Engineer: An aspartate on a target helix, met by two binder loops at once, marks this site. The target is PhnG, a phosphonate C-P lyase system protein from Chloroflexales, and the binder is a nanobody, numbered sequentially along its chain.

Target: MLTLSHILSCSPPHLVCELADQVLACYDQHAIRFISGPRYVLVQLRMRDGVAETLFNAGEILVTETRLELNGQFGFGMVIGRDPDHATALAILDAALRMPGDPHADLRPKIAALGHQLGTAYERRFAAAAATRVDFETF

Starting nanobody: EVQLVESGGGLVQPGRSLTLSCAASGFTFRNVYMGWYRQAPGKQRELVAAILNEYTNYADSVKGRFTISRDNAKNSIYLQMNSLRPEDTALYYCAASRRFSPETYWGQGTQVTVSS

The two are predicted to dock like this:
């Protein structure tokens, strides 16, 4: 149950940048107009207590964000950490998917494939951690 | 510093071929948008061909006649121009910009003249 934006922000940056390259190849290099960024921003992390469902401040996270227009269409990208190219690639893909008539509809199955890879990576990490866990209370 | 040096221009007869070269220095060649633009007397500069990694883009007027290519080891791009016509006469510029950047670097240009 991953959104396209979540998949792209969590996927390997070079794969996301390659998807953005495919989009850019359809346009003149001057089709991008930066509105703001890429820039580093601290955003407040708010979390929900699972029992009381109360929001609280858990700290701050450094993100990179980019706002741009691609051929006149607004796009926004934000990723955790310092990664201007990843954030900009996200903004390009966001703009492409917002275009009237959906001329970049072929991106959707490609992004879904990244989401499948992401879910598989989580499953492998979880399985590896479980296999190496030590239970002190059993001894 | 970024530098672009074009070469290979000249006077050629219609129907013949010519290869332009652009040597680039001052940046890593990966993830750089590069291309050829041309400007005929009294006209605005127009895109001829561009390349980003494996993707190419051509102006309609040159499709099938011109081929852009790239040699990362030599930090160079080339424009193979076949079946040249008098209307291809122009000053040809090499251009480069880093992917995802608004800044464009230009060469000084090389003249191509197609005439009998």
């Amino acid at each position: 149950m991953l959104t396209l934006s979540h998949i792209l922000s969590c996927s390997p940056p070079h794969l996301v940048c390659e998807l953005a390259d495919q989009v850019l190849a359809c346009y003149d290099q001057h089709a991008i107009r930066f509105i703001s960024g890429p820039r580093y921003v601290l955003v407040q992390l708010r979390m929900r207590d699972g029992v009381a469902e109360t929001l609280f401040n858990a700290g701050e996270i450094l993100v990179t964000e980019t706002r741009l227009e691609l051929n006149g269409q607004f796009g926004f990208g934000m990723v955790i950490g310092r990664d201007p190219d990843h954030a900009t690639a996200l903004a390009i893909l966001d703009a492409a998917l917002r275009m009237p008539g959906d001329p970049h509809a072929d991106l959707r199955p490609k992004i879904a494939a990244l989401g499948h890879q992401l879910g598989t990576a989580y499953e492998r990490r979880f399985a590896a951690a479980a296999a190496t866990r030590v239970d002190f209370e059993t001894f | 510093e970024v530098q672009l040096v074009e070469s290979g221009g000249g006077l050629v007869q219609p129907g013949r071929s010519l290869t332009l070269s652009c040597a680039a220095s001052g940046f890593t060649f990966r993830n750089v948008y590069m291309g050829w633009y041309r400007q005929a007397p009294g006209k605005q500069r127009e895109l001829v061909a561009a390349i980003l990694n494996e993707y190419t883009n051509y102006a309609d007027s040159v499709k099938g006649r011109f081929t852009i290519s790239r040699d990362n080891a030599k930090n160079s791009i080339y424009l193979q121009m076949n079946s040249l016509r008098p209307e291809d006469t122009a000053l040809y510029y090499c251009a480069a910009s880093r992917r995802f950047s608004p800044e464009t670097y230009w060469g000084q240009g090389t003249q191509v003249t197609v005439s009998s």

How do they meet?

Analyst: All structures and outcomes here come from a prediction model, and real binding may differ. That aspartate, target Asp21, contacts Leu52, Asn53 and Tyr55 in the binder's CDR2 and Arg99 in CDR3. Binder Phe100 lies between target helices, while Tyr33 in CDR1 reaches target Tyr27 and Gln29. Each trial mutates the best binder so far, the reference.

Engineer: What about histidine in place of Tyr33 and tyrosine in place of Leu52?

Analyst: Tyr33 hydrogen-bonds to the target's Tyr27 backbone and touches Gln29, and Leu52 rests against target Asp21. Predicted affinity is lower. The variant has no reliable pose, so contacts cannot explain why.

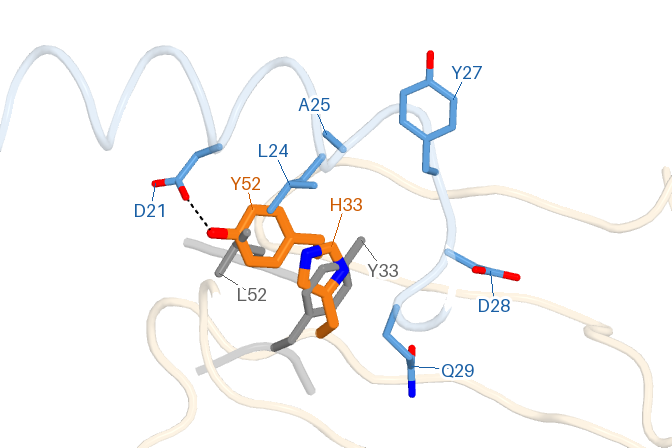
Histidine in place of Tyr33 and tyrosine in place of Leu52, with old side chains gray, new ones orange and target residues, including Asp21, Tyr27 and Gln29, blue. Only one of the repeated predictions is pictured each time, with dashes for its possible hydrogen bonds; the text goes by what most predictions agree on, which may be fewer bonds.

Engineer: And lysine in place of Arg99, with histidine in place of Phe100?

Analyst: Arg99 forms a salt bridge with target Asp21, while Phe100 nestles among target Cys17, Ala20, Leu24, Asp85, Thr88, Ala89 and Ile92. This scores far below the reference. Its placement is uncertain. Histidine may be too polar for that largely hydrophobic patch, though lysine could also contribute.

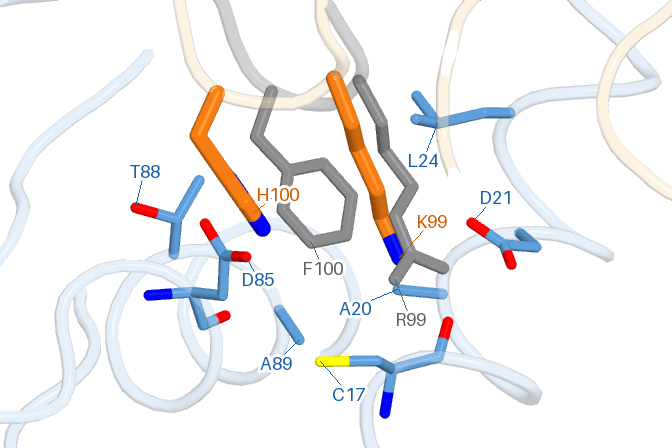
Lysine in place of Arg99 and histidine in place of Phe100, overlaid on the earlier pose near target Asp21, Leu24 and Thr88.

Engineer: Methionine in place of Tyr33 and threonine in place of Arg98?

Analyst: Tyr33 bonds to the target backbone, whereas Arg98 has no consistent partner. The predicted loss is large, with no dependable pose. Methionine's side chain cannot donate that hydrogen bond, but altering Arg98 might also disturb CDR3.

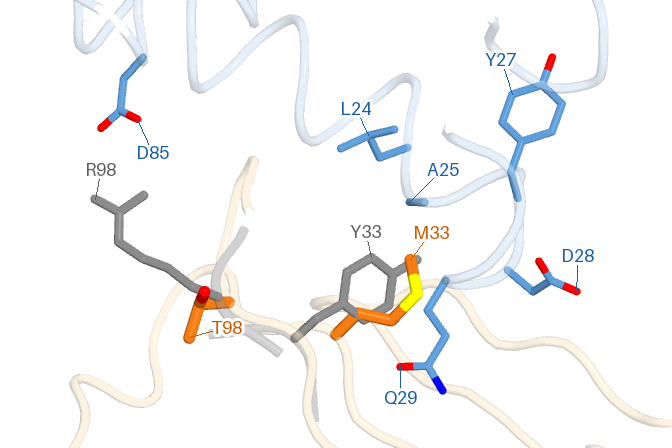
Methionine in place of Tyr33 and threonine in place of Arg98, with target Tyr27, Gln29 and Asp85.

Engineer: What does arginine in place of Phe100 do alone?

Analyst: It replaces the ring lying against target Leu24 and Ile92. Predicted affinity is far lower. The new contacts are unclear, but burying a charge in that patch is probably costly, even with target Asp85 nearby.

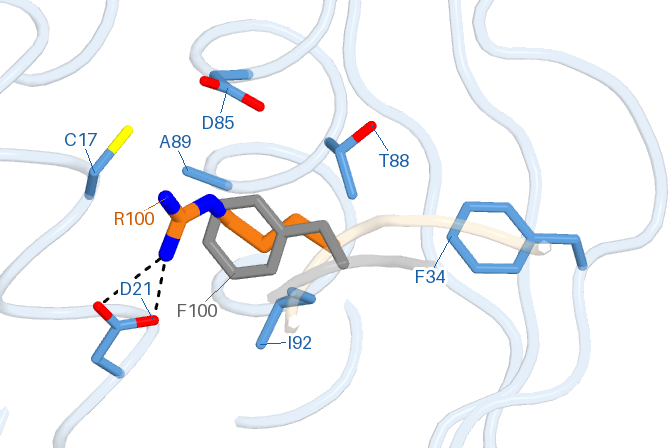
Arginine in place of Phe100, near target Asp85, Thr88 and Ile92.

Engineer: How about methionine in place of Asn57 and tryptophan in place of Ser101?

Analyst: Asn57 only grazes target Ala25 and Tyr27, and Ser101 makes no lasting contact. The pair scores far below the reference. No trustworthy pose emerges, though tryptophan might crowd the loop carrying Phe100.

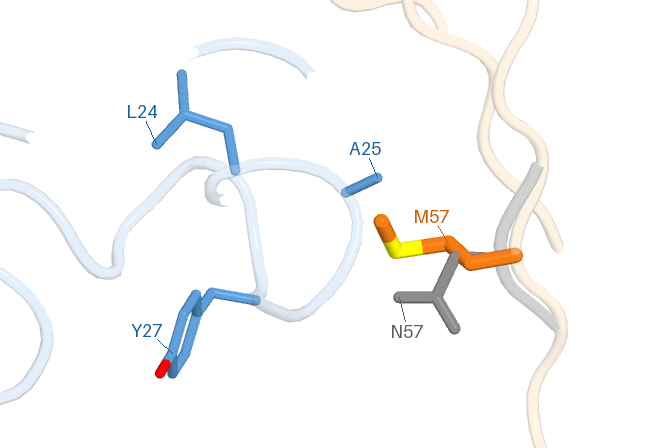
Methionine in place of Asn57, overlaid on the earlier pose beside target Leu24, Ala25 and Tyr27.

Engineer: And tryptophan in place of Tyr33, with serine in place of Thr104?

Analyst: Tyr33 meets target Tyr27 and Gln29, and Thr104 hydrogen-bonds to target His30. This is a predicted gain, and both mutations enter the reference. Trp33 keeps the backbone bond and covers target Asp28 as well as Gln29, which Ser104 also touches. Binder Leu47 reaches target Asp28, Leu52 reaches target Leu24, and Asn57 bonds to the target's Cys26 backbone, while Pro102 leaves target Phe34. The broader ring plausibly helps, but this trial cannot separate the mutations.

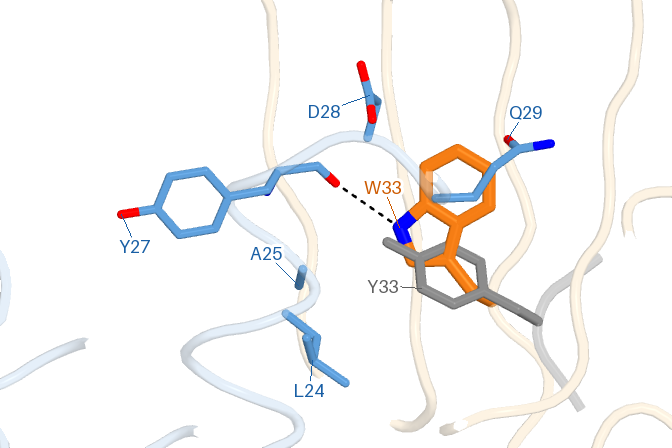
Tryptophan in place of Tyr33, beside target Tyr27, Asp28 and Gln29.

Engineer: Aspartate in place of Ala96 and histidine in place of Ser97?

Analyst: Ala96 brushes target Gln29, and Ser97 sits against it. Predicted affinity is much lower. The pose is unresolved, so it is only a guess that this spot lacks room for bulk or charge.

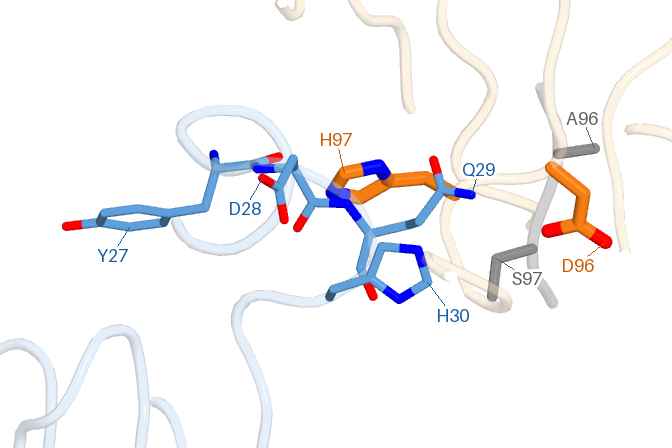
Aspartate in place of Ala96 and histidine in place of Ser97, overlaid on the earlier pose near target Asp28, Gln29 and His30.

Engineer: What follows from asparagine in place of Phe100 and tyrosine in place of Ser104?

Analyst: Phe100 occupies the hydrophobic patch, and Ser104 touches target Gln29. The result is a large predicted loss, without a reliable pose. Small, polar asparagine probably suits the patch poorly, although tyrosine may share the blame.

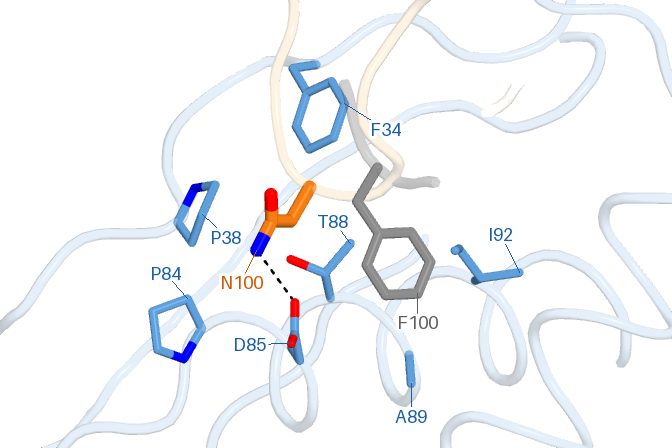
Asparagine in place of Phe100, near target Asp85, Thr88 and Ile92.

Engineer: And isoleucine in place of Leu52?

Analyst: Leu52 lies against target Asp21 and Leu24. Predicted affinity is higher, so Ile52 is carried forward. It touches target Asp21 and Ala25, and Trp33 now packs against target Leu24. Binder Asn57 loses its backbone bond, and Arg99 its packing against target Asp21. Branching nearer the backbone may fit this helix better.

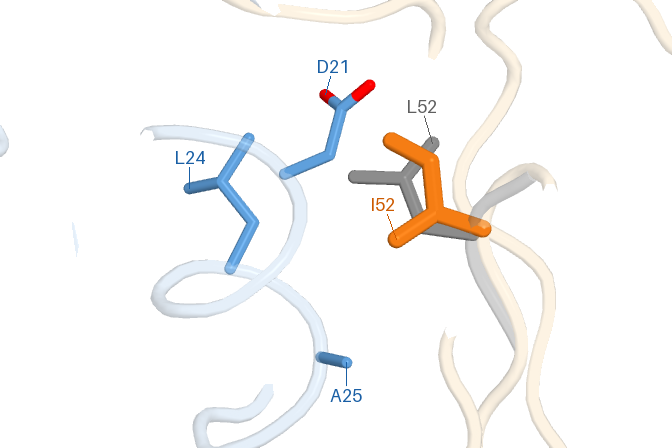
Isoleucine in place of Leu52, beside target Asp21, Leu24 and Ala25.

Engineer: Phenylalanine in place of Tyr55?

Analyst: Tyr55 leans on target Asp21 and Gln22. The variant scores level with the reference, which stays. Phe55 keeps both contacts, suggesting the hydroxyl adds little, though Trp33 stops packing against target Leu24.

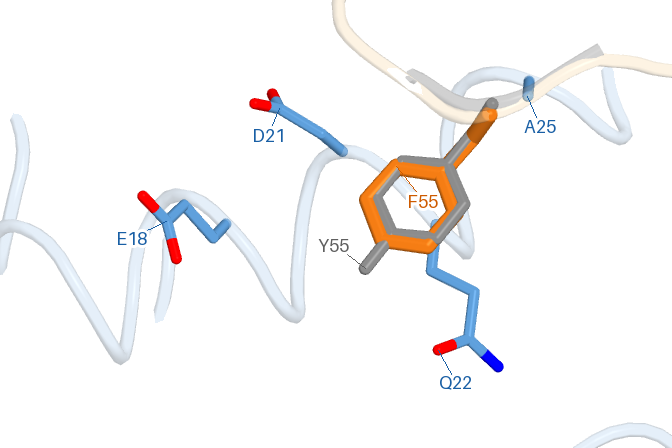
Phenylalanine in place of Tyr55, near target Glu18, Asp21 and Gln22.

Engineer: What if that same mutation comes with tyrosine in place of Phe100?

Analyst: Tyr55 touches target Asp21 and Gln22, and Phe100 spans the patch between helices. Predicted affinity is about unchanged, and neither mutation is kept. Phe55 adds target Glu18, while Tyr100 retains target Leu24, Asp85, Thr88 and Ile92. The patch seems to tolerate a hydroxyl if the benzene ring remains.

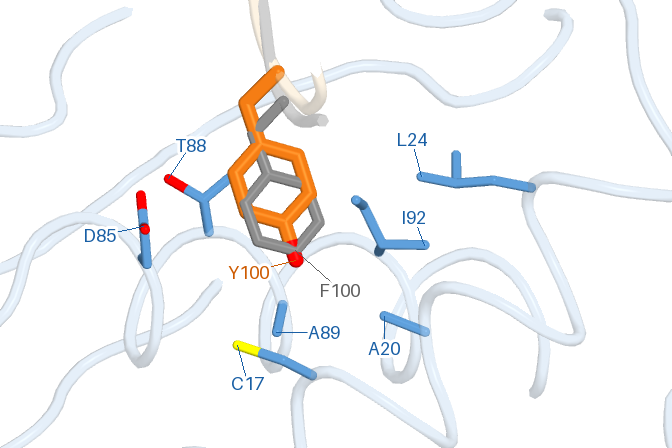
Tyrosine in place of Phe100, among target Leu24, Asp85, Thr88 and Ile92.

Engineer: How about lysine in place of Asn53 and isoleucine in place of Phe100?

Analyst: Asn53 hydrogen-bonds to target Asp21, and Phe100 reaches target Leu24 and Ile92. This scores far below the reference. Lys53 forms salt bridges with target Glu18 and Asp21, and binder Tyr37 and Tyr55 gain hydrogen bonds, but Ile100 touches only target Pro84, Asp85 and Thr88. Perhaps new polar contacts cannot repay the lost ring packing, though neither mutation is isolated.

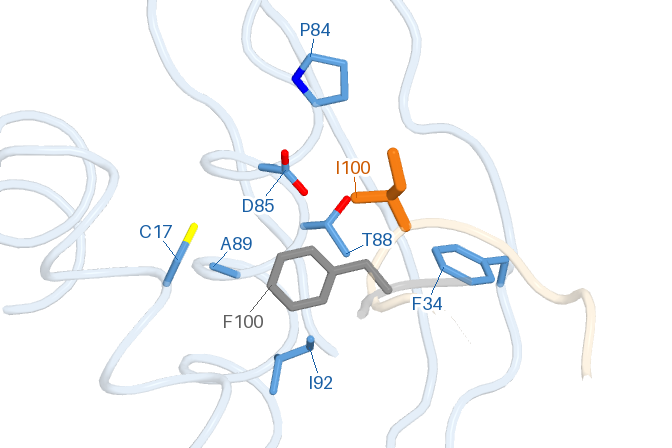
Isoleucine in place of Phe100, near target Pro84, Asp85 and Thr88.

Engineer: Glutamate in place of the binder's Arg30?

Analyst: Arg30 has no stable contact with the target. There is no clear predicted gain or loss, so the reference stands. Glutamate finds no partner either, which probably explains why reversing the charge matters little.

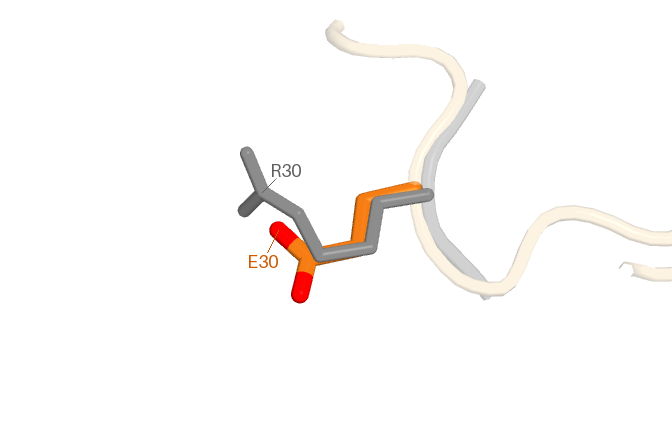
Glutamate in place of Arg30, with no target residue close enough to draw.

Engineer: And histidine in place of Trp33, with leucine in place of Tyr55?

Analyst: Trp33 bonds to the target backbone at Leu24 and Tyr27 and covers Leu24, Asp28 and Gln29. Tyr55 meets target Asp21 and Gln22. Predicted affinity is far lower. Leu55 keeps those partners, but His33 has only contact with target Leu24 and a backbone hydrogen bond with Gln29. Binder Asn53 loses its bond to target Asp21, while Asn57 gains one to the target's Ala25 backbone. Histidine's smaller ring may be part of the cost.

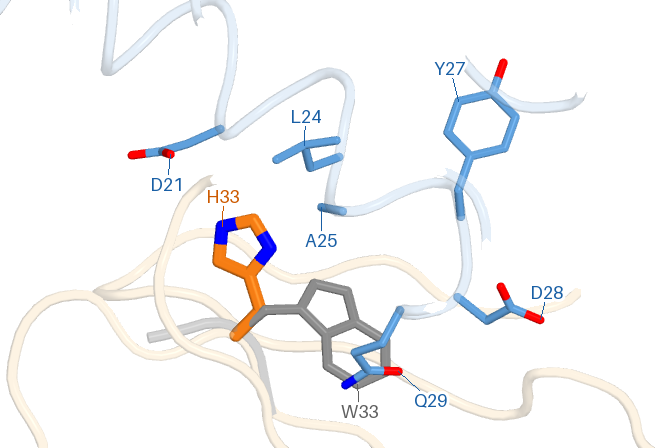
Histidine in place of Trp33, beside target Leu24, Tyr27 and Gln29.

Engineer: Lysine in place of Tyr55 and isoleucine in place of Asn57?

Analyst: Tyr55 rests on target Asp21 and Gln22, and Asn57 on target Cys26. A large predicted loss follows, despite the acidic target residues near position 55. The pose is too uncertain to supply a reason.

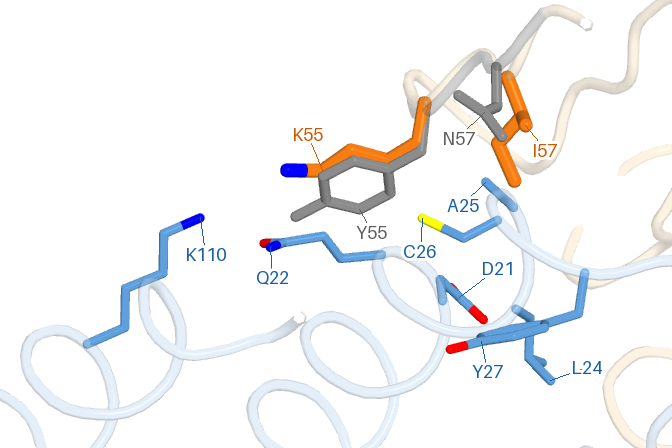
Lysine in place of Tyr55 and isoleucine in place of Asn57, overlaid on the earlier pose near target Asp21, Gln22 and Cys26.

Engineer: What about threonine in place of Val32 and tyrosine in place of Trp33?

Analyst: Val32 has no regular partner, while Trp33 engages target Leu24, Tyr27, Asp28 and Gln29. The variant scores below the reference. Thr32 also lacks a partner, and Tyr33 keeps only the target's Tyr27 backbone bond and Gln29 contact. Together with the earlier trials, this suggests tryptophan's wider coverage matters, although threonine could affect the loop.

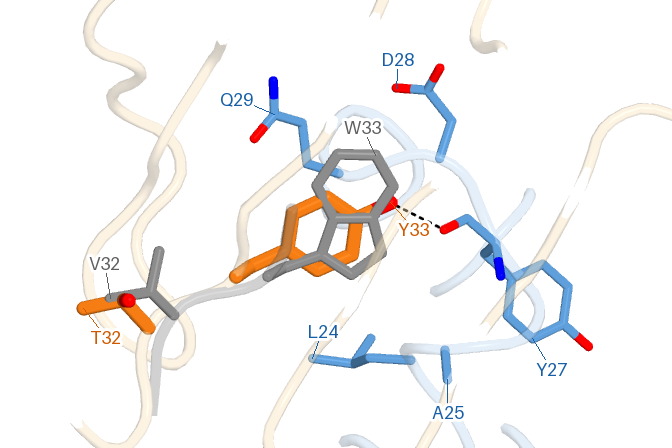
Threonine in place of Val32 and tyrosine in place of Trp33, near target Leu24, Tyr27 and Gln29.

Engineer: And alanine in place of Tyr55, with glutamine in place of Ser104?

Analyst: Tyr55 contacts target Asp21 and Gln22, and Ser104 contacts target Gln29. Predicted affinity is higher, and both mutations are kept. Ala55 holds the same partners, Gln104 spans target Gln29 and His30, and binder Ala50 meets target Ala25. Trp33 gives up target Asp28, and Phe100 gives up target Cys17 and Ala20. Alanine may let CDR2 settle closer, or glutamine's reach may help.

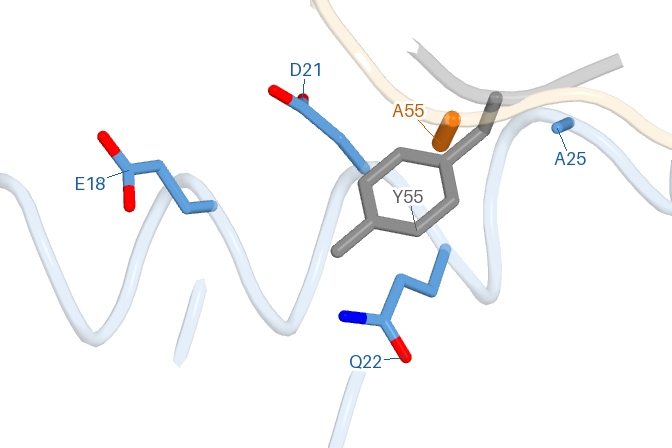
Alanine in place of Tyr55, near target Asp21, Gln22 and Ala25.

Engineer: Which design comes out best overall?

Analyst: This reference, carrying Trp33, Ile52, Ala55 and Gln104. Its predicted affinity is far higher than the starting design's, and its interface is modelled with confidence.

Final nanobody: EVQLVESGGGLVQPGRSLTLSCAASGFTFRNVWMGWYRQAPGKQRELVAAIINEATNYADSVKGRFTISRDNAKNSIYLQMNSLRPEDTALYYCAASRRFSPEQYWGQGTQVTVSS

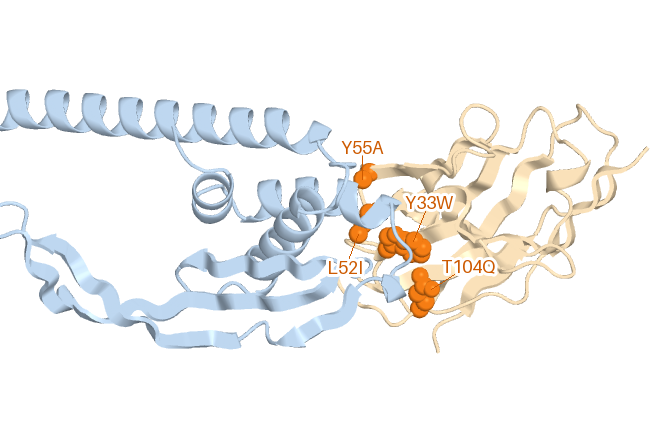
The whole final complex, with the target pale blue, the binder pale orange and side chains that differ from the start as orange spheres.

Engineer: So what does this target want from a binder?

Analyst: The predictions favor phenylalanine or tyrosine at binder position 100, against target Leu24, Thr88 and Ile92. At 33 they favor tryptophan, a broad ring that can donate a hydrogen bond to the target backbone, and at 52 isoleucine over leucine. The best designs keep Asn53 and Arg99 as polar partners for target Asp21, though neither is mutated alone. Alanine at 55 and glutamine at 104 are favored as a pair.

The clearest thing to avoid is arginine at 100. The predictions also disfavor histidine, asparagine or isoleucine there, histidine or methionine at 33, and added charge or bulk at 96 and 97, but each of those cautions rests on paired mutations.